# Fitting a helical binder to African swine fever virus RPB5

The surface this binder covers is made of a loop following a helix and, beside it, a strand running into another loop, with hydrophobic side chains lying among charged ones. It belongs to the DNA-directed RNA polymerase RPB5 homolog of African swine fever virus.

Target sequence: MAMQKLFTYIYEFIEYRKMVLLEEKVPYDKFVQMVLNTGFFRINAETLNHGIVSVFIFGANGKYVHHGGDMRTLLTNTLNEKKHYEELILIVDKPVLSKKNILDIIVEQRAANPTIVINIYPYHLFCINIPKVSAIPKHKLITQEEAQEFLGREYLQPQDLMQISASDPPVVWLGGRPGDFVQIERPSETAMHAVVIRFITKSKI

Starting minibinder, 94 residues: SEAVREAIELVERLLRSGIRDGSLKRTLEELLRYFRKARDTGRVLTKVQMVSFLRIFINSTKELIEVLRGEDRRQAEDVARELEALLAKVEAAN

Co-folded model of the target and the binder:
Amino acid sequence: MAMQKLFTYIYEFIEYRKMVLLEEKVPYDKFVQMVLNTGFFRINAETLNHGIVSVFIFGANGKYVHHGGDMRTLLTNTLNEKKHYEELILIVDKPVLSKKNILDIIVEQRAANPTIVINIYPYHLFCINIPKVSAIPKHKLITQEEAQEFLGREYLQPQDLMQISASDPPVVWLGGRPGDFVQIERPSETAMHAVVIRFITKSKI
Amino acid sequence: SEAVREAIELVERLLRSGIRDGSLKRTLEELLRYFRKARDTGRVLTKVQMVSFLRIFINSTKELIEVLRGEDRRQAEDVARELEALLAKVEAAN
Repeated sequence: MAMQKLFTYIYEFIEYRKMVLLEEKVPYDKFVQMVLNTGFFRINAETLNHGIVSVFIFGANGKYVHHGGDMRTLLTNTLNEKKHYEELILIVDKPVLSKKNILDIIVEQRAANPTIVINIYPYHLFCINIPKVSAIPKHKLITQEEAQEFLGREYLQPQDLMQISASDPPVVWLGGRPGDFVQIERPSETAMHAVVIRFITKSKI
Repeated sequence: SEAVREAIELVERLLRSGIRDGSLKRTLEELLRYFRKARDTGRVLTKVQMVSFLRIFINSTKELIEVLRGEDRRQAEDVARELEALLAKVEAAN
């Protein structure tokens, strides 16, 4: 089971996103108890914009990932808390990403809350520190202005760039969204790095 | 608060020193925006929040040091040292 790795790396993910925990970390056995008994474990973090990102780690077989009504109630109650939520991150077992009843709730909640980002991801994206994997080149988000300077210099349009999905692991770790641009830097033997810019596109969910 | 004001003054001074590297400059600008928003909204930052964000930005700066050369590297080293000094002051305060 991936729970031990998930517990370890979710906090590294939060740090990588430049967020700060709003509560103290709990011991691993309490994390497991919460996932099994309550159906999820919730982590709240503050962003650089003084907003809140909430991470929900759902158990593989709990009611929230089987019944759309339970998921709807959880998300509705969370969003009615009158907090400055920037993003809700729902981390689930991979088969949940094929459950129409759950995905329809995500779409519904996005429509009802257009200023809040709601994302759902499989466990495996958080079972390793993606940015620290030596085989993965460095990724960083660049501003629209920086991207436009590159495109103008190269006589390109955004659709001329290679694409990267919003669900790709480095993009998830960065917090990139569809319409953003990612710079990818590769080290080389000549101390020259190759810089590639890719356009972030919608994932299937 | 006094710690937030000191942080703002430090980062403003570092930016005025003429940071050449774009990534280092953006790092400092992000940190400055965080503290200025706290000041402007009257939000009181806890010691834990201050320490945690300073550590994040110190680590970001150290990653830049590993890839920068010459004067750009020296500037990043100076920034890291100054941020670590501020971190130490925040940790020592009650």

All structures and outcomes here are computed predictions, not measurements. Target residues are always identified as such, and all others are the binder's.

At the start, helix 2 sets E30, Y34 and K37 along target L48, N49 and H50, while R43, in the following loop, pairs with target E46. Helix 3 lays S52, F53, I56 and F57 across target K18, V20 and L48.

## R to E at position 26, E to Y at 30, Y to Q at 34, R to H at 43

What happens when helix 2 and its following loop change together? This candidate is a far poorer predicted binder, with no reliable placement on the target. Originally, R26, E30 and R43 form salt bridges with target E146, K18 and E46, and Y34 hydrogen-bonds to target E46 and H50. Removing so much complementary chemistry probably matters, but no mutation can be singled out.

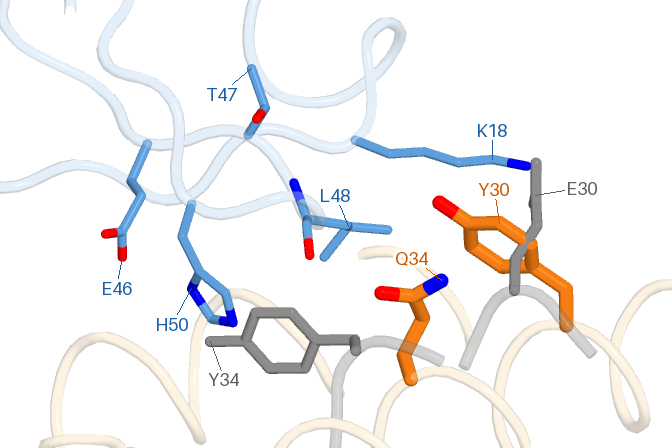
Y to Q at position 34 and E to Y at 30 (old side chains gray, new orange), with target K18, E46, L48 and H50 (blue). Here and below, any dashes link polar atoms that lie close in one sampled model; some don't hold up in repeat predictions, and the text doesn't count them.

## Y to V at position 34, R to N at 43, F to I at 53, F to V at 57

How do smaller side chains fare here? Predicted binding is greatly reduced, and the binder's position becomes uncertain. All three original rings rest against target L48, so the replacements may leave that leucine poorly covered. Asparagine also lacks the charge to pair with target E46.

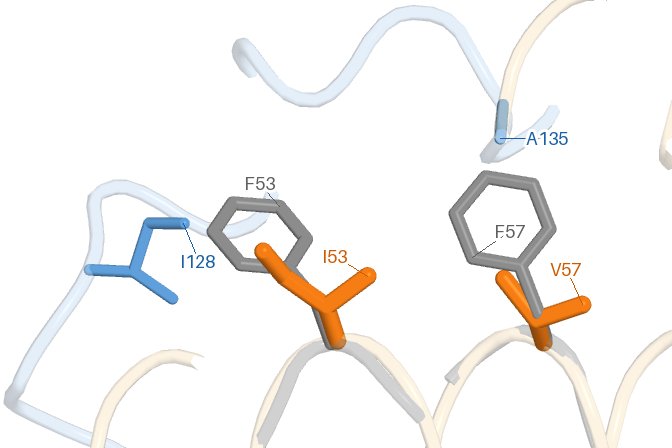
F to I at position 53 and F to V at 57, with the old binder overlaid on the new pose, near target I128 and A135.

## F to H at position 57, N to S at 59

Do histidine and serine on helix 3 make a difference? Predicted binding is essentially unchanged. H57 only grazes target L48, where phenylalanine packs, and position 59 hardly reaches target E15 either way. R43 loses its salt bridge while Y34 gains packing against target V20, perhaps an even exchange.

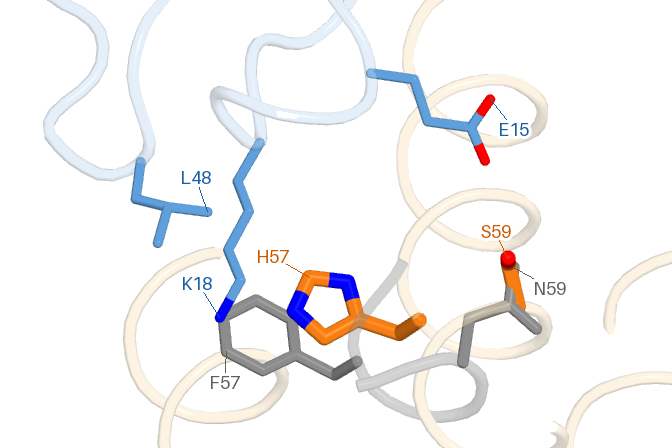
F to H at position 57 and N to S at 59, with target E15, K18 and L48.

## G to D at position 18, Q to P at 49

What about aspartate in a loop and proline in helix 3? The candidate is predicted to bind about as well as the start. Position 18 makes no lasting contact. Proline gives up glutamine's hydrogen bond to target E46, which suggests that bond is dispensable.

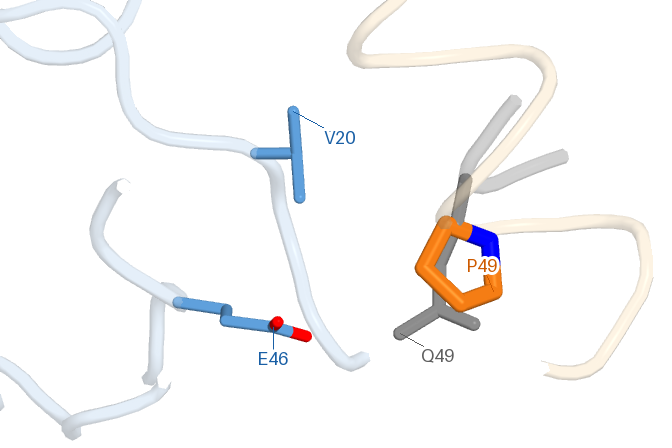
Q to P at position 49, with target V20 and E46.

## S to F at position 52

Does this helix 3 site suit an aromatic ring? The candidate is predicted to bind far worse. Serine fits against target V20, whereas phenylalanine yields no dependable binding arrangement. Its broad, rigid ring plausibly crowds the target loop.

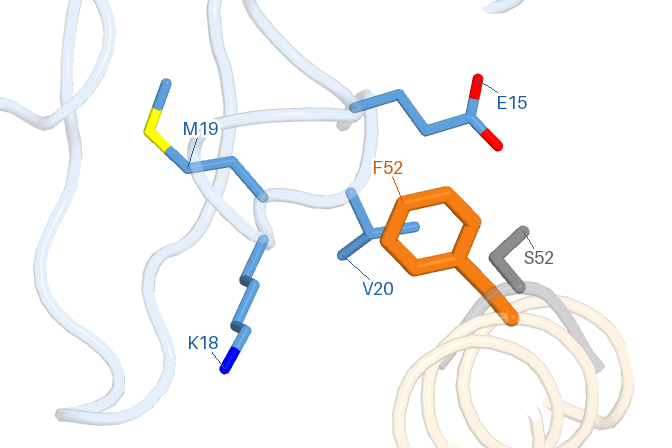
S to F at position 52, with target E15, K18, M19 and V20.

## A to V at position 38, F to L at 57

What if one hydrophobic residue grows and another shrinks? Predicted binding is reduced. Position 38, on helix 2, still only brushes target H50, while leucine loses phenylalanine's contact with target L48. The salt bridges of R26 and E30 disappear too, and new packing by V48 apparently fails to compensate.

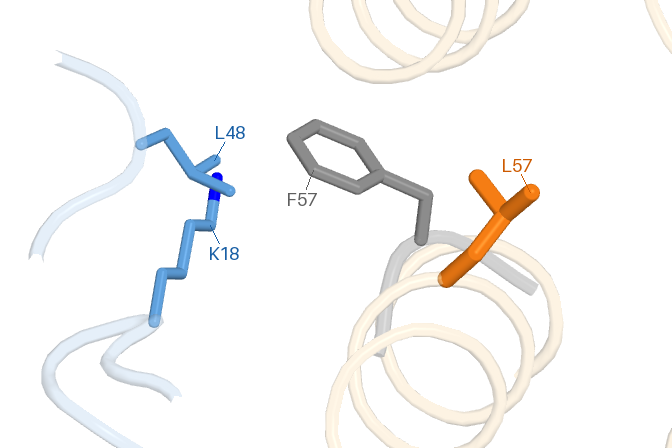
F to L at position 57, with target K18 and L48.

## Y to W at position 34, F to L at 57

How does that leucine fare alongside tryptophan on helix 2? Predicted binding stays about level. The binder shifts, and L57 again lacks a steady contact. W34 loses tyrosine's hydrogen bond to target E46 but covers target V20, L48 and H50, bonding to the histidine. The larger ring may offset the lost packing.

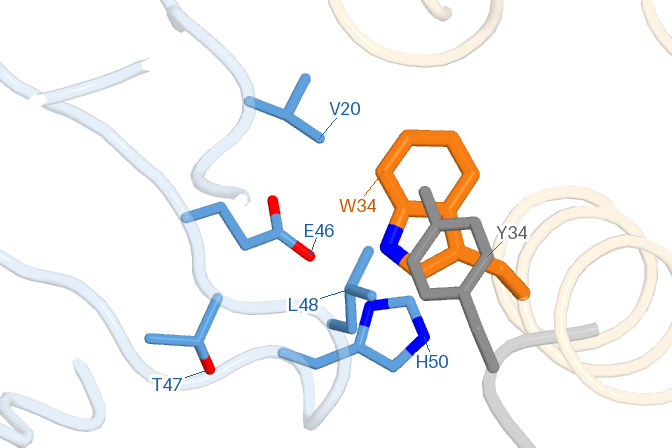
Y to W at position 34, with target V20, E46, L48 and H50.

## N to H at position 59

Does histidine matter further along helix 3? Predicted binding is unchanged. Asparagine scarcely meets target E15 and histidine finds no steady partner, so little seems at stake. The start remains the best design so far.

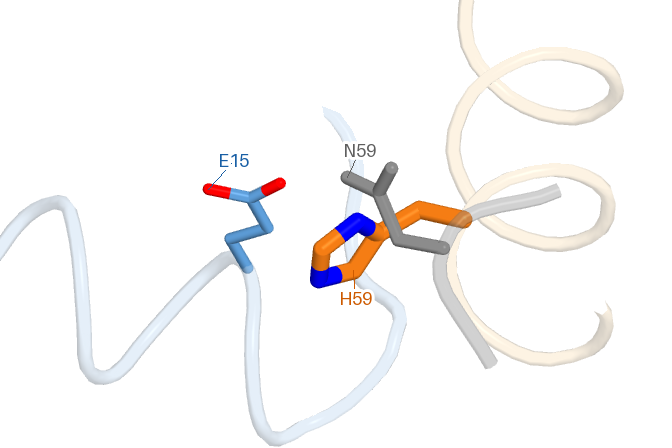
N to H at position 59, with target E15.

## Y to S at position 34, S to R at 52

What follows from a shorter side chain on helix 2 and a longer one on helix 3? This candidate is a better predicted binder and becomes the best design so far. S34 loses the bond to target E46 but hydrogen-bonds to target H50 and the backbone of target L48. R52 stays against target V20, adding a hydrogen bond to the backbone of target L21 and a salt bridge with target E24. Flexible arginine may find room where phenylalanine cannot, though either mutation could supply the gain.

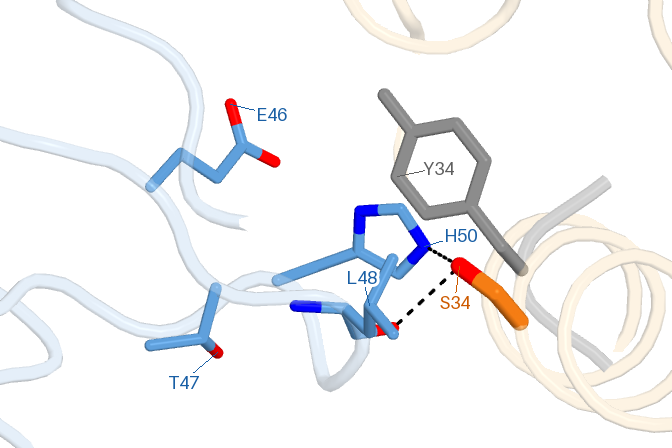
Y to S at position 34, with target E46, T47, L48 and H50.

## A to S at position 7

What does a hydroxyl on helix 1 do? Predicted binding holds steady, and the mutation is not kept. Neither residue makes a lasting target contact, which likely explains the indifference.

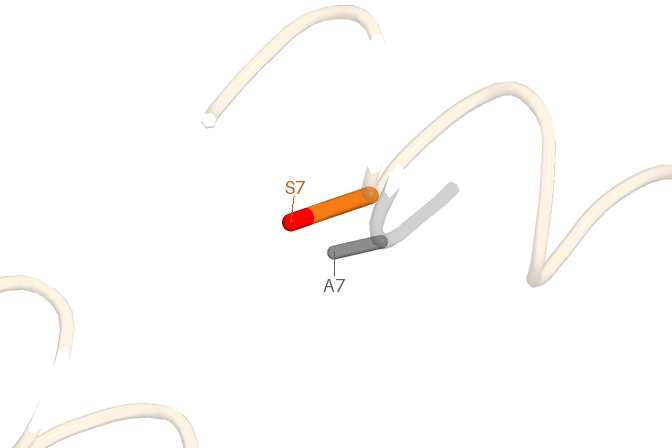
A to S at position 7, with no target residue close enough to draw.

## F to A at position 53, F to L at 57

What if both rings on this face of helix 3 become aliphatic? The candidate is predicted to bind much worse and cannot be placed with confidence. F53 spans target V20, E46, T47, L48 and H50, and F57 meets target L48. Since leucine at 57 does less harm in other candidates, alanine or the combination is the likely cause.

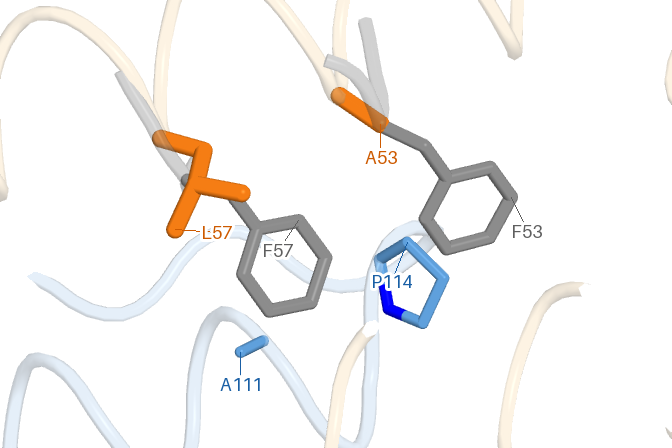
F to A at position 53 and F to L at 57, with the old binder overlaid on the new pose, near target A111 and P114.

## Q to P at position 49

How does this proline behave alone in the best design so far? Predicted binding is slightly improved, and the mutation is carried forward. The hydrogen bond to target E46 goes and nothing replaces it, so the contacts do not explain the gain.

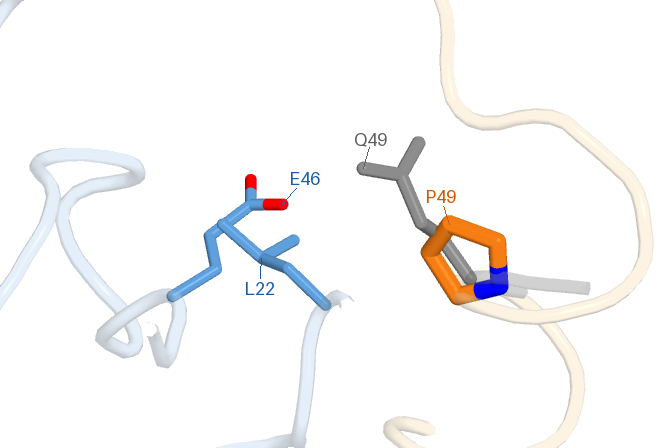
Q to P at position 49, with target L22 and E46.

## S to Y at position 34, R to S at 52, F to V at 53, S to T at 60

What comes of two reversions plus two new residues on helix 3? The result is a far better predicted binder, now the best design so far. The binder shifts, and V53 touches only target V20. Y34 covers target V20, L48 and H50 and regains its bond to target E46. S52 reaches the backbone of target L21, K37 and R43 recover hydrogen bonds, and position 60 still just skims target K18.

Valine may let the helices settle differently while preserving a hydrophobic contact that alanine would be too short to make. Yet similar isoleucine fares badly when Y34, R43 and F57 also change, so context probably matters, and no single mutation earns the credit.

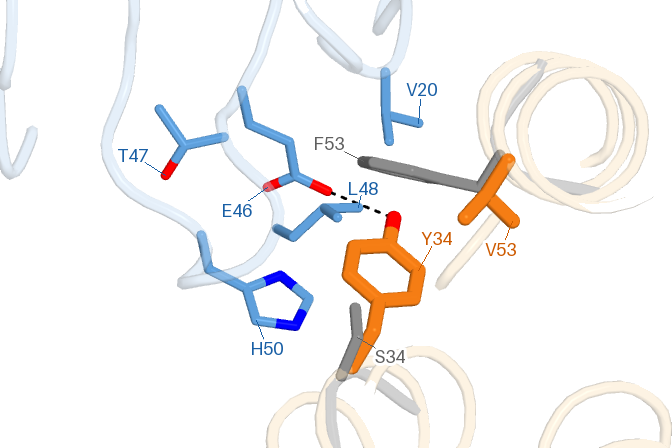
S to Y at position 34 and F to V at 53, with the old binder overlaid on the new pose, beside target V20, E46, L48 and H50.

## N to S at position 59, K to E at 89

What do serine on helix 3 and a charge reversal on helix 4 bring? Predicted binding is much the same, and neither is kept. N59 now hydrogen-bonds to target E15, but serine drops that bond at little apparent cost. Position 89 has no steady target contact.

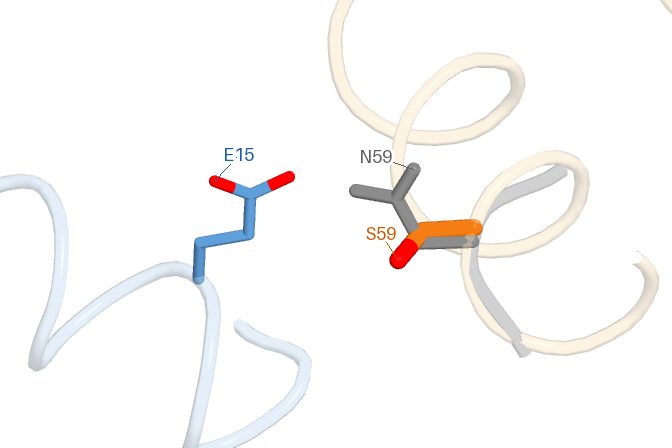
N to S at position 59, with target E15.

## I to V at position 56

Does one carbon on helix 3 count? This candidate is a poorer predicted binder. Isoleucine lies against target K18 and V20, while valine retains only the lysine. The extra reach probably helps bury target V20.

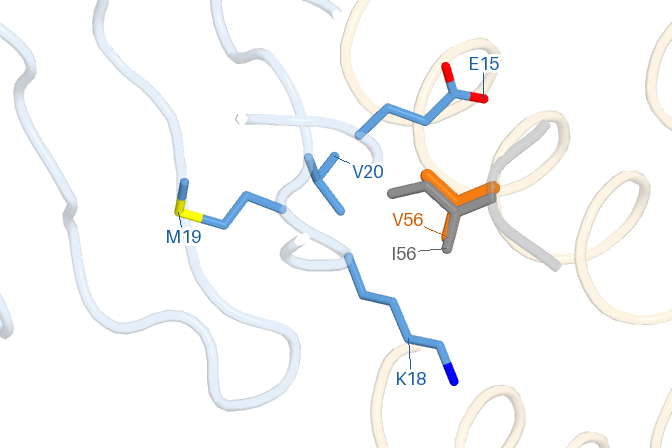
I to V at position 56, with target E15, K18, M19 and V20.

## E to Y at position 2, R to E at 5, I to V at 56, Q to E at 75

And if that valine comes with mutations on helices 1 and 4? Predicted binding is about unchanged, so the best design so far stands. V56 again misses target V20, but it and N59 now lean against target E15, possibly compensating. The other mutated positions make no steady target contacts, leaving their role unexplained.

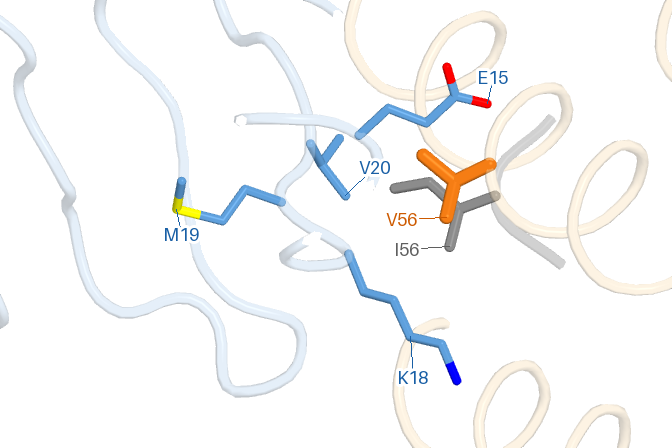
I to V at position 56 in this candidate, with target E15, K18, M19 and V20.

## V to K at position 48, S to K at 52

How does a pair of lysines on helix 3 fare? Predicted binding is sharply reduced. K48 trades valine's packing along target L21, L22, E23 and E24 for a salt bridge with target E24. K52 still meets target V20 and the backbone of target L21, but Y34 loses target V20 and E46. An exposed charge pair may be a poor substitute for close packing, though the two mutations are not separated.

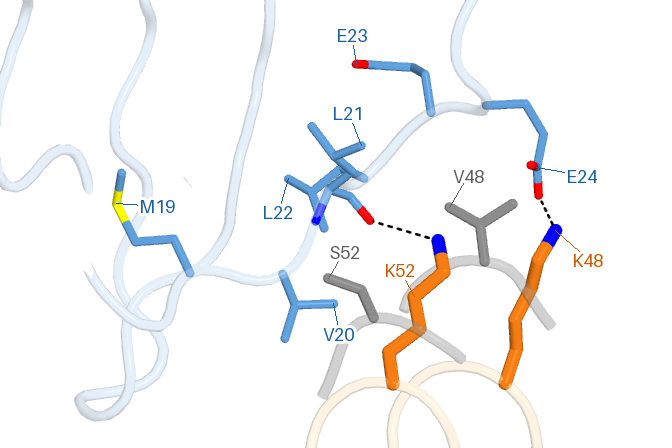
S to K at position 52 and V to K at 48, with target M19 through E24.

## What this target wants from a binder

The best design overall carries Q to P at position 49, F to V at 53 and S to T at 60. It is predicted to bind far better than the start, with a confidently modelled interface.

Final sequence: SEAVREAIELVERLLRSGIRDGSLKRTLEELLRYFRKARDTGRVLTKVPMVSVLRIFINTTKELIEVLRGEDRRQAEDVARELEALLAKVEAAN

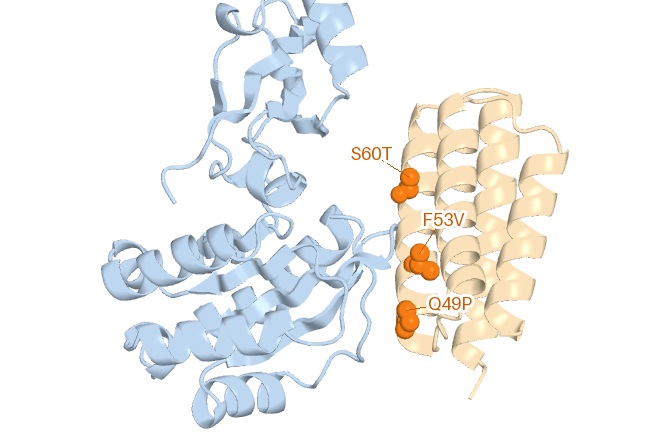
The whole final complex, with the target pale blue, the binder pale orange and side chains that differ from the start as orange spheres.

The predictions favor hydrophobic cover over target V20 and L48, bordered by polar bonds. Tyrosine at 34 provides both, although tryptophan and serine are accommodated in particular combinations. V53 and I56 cover target V20, while F57 and E30 meet target L48. Along the target's L21 to E24 loop, the favored arrangement uses valine at 48 for packing and a hydrogen-bonding residue at 52. At the border, K37 bonds to the backbone of target N49, and positive R43 pairs with target E46.

The predictions disfavor phenylalanine at 52, lysines at both 48 and 52, shortening I56 alone, shrinking the rings at 53 and 57 together, and replacing several salt-bridging residues along with Y34. Position 59 and the tested sites on helices 1 and 4 appear much more tolerant.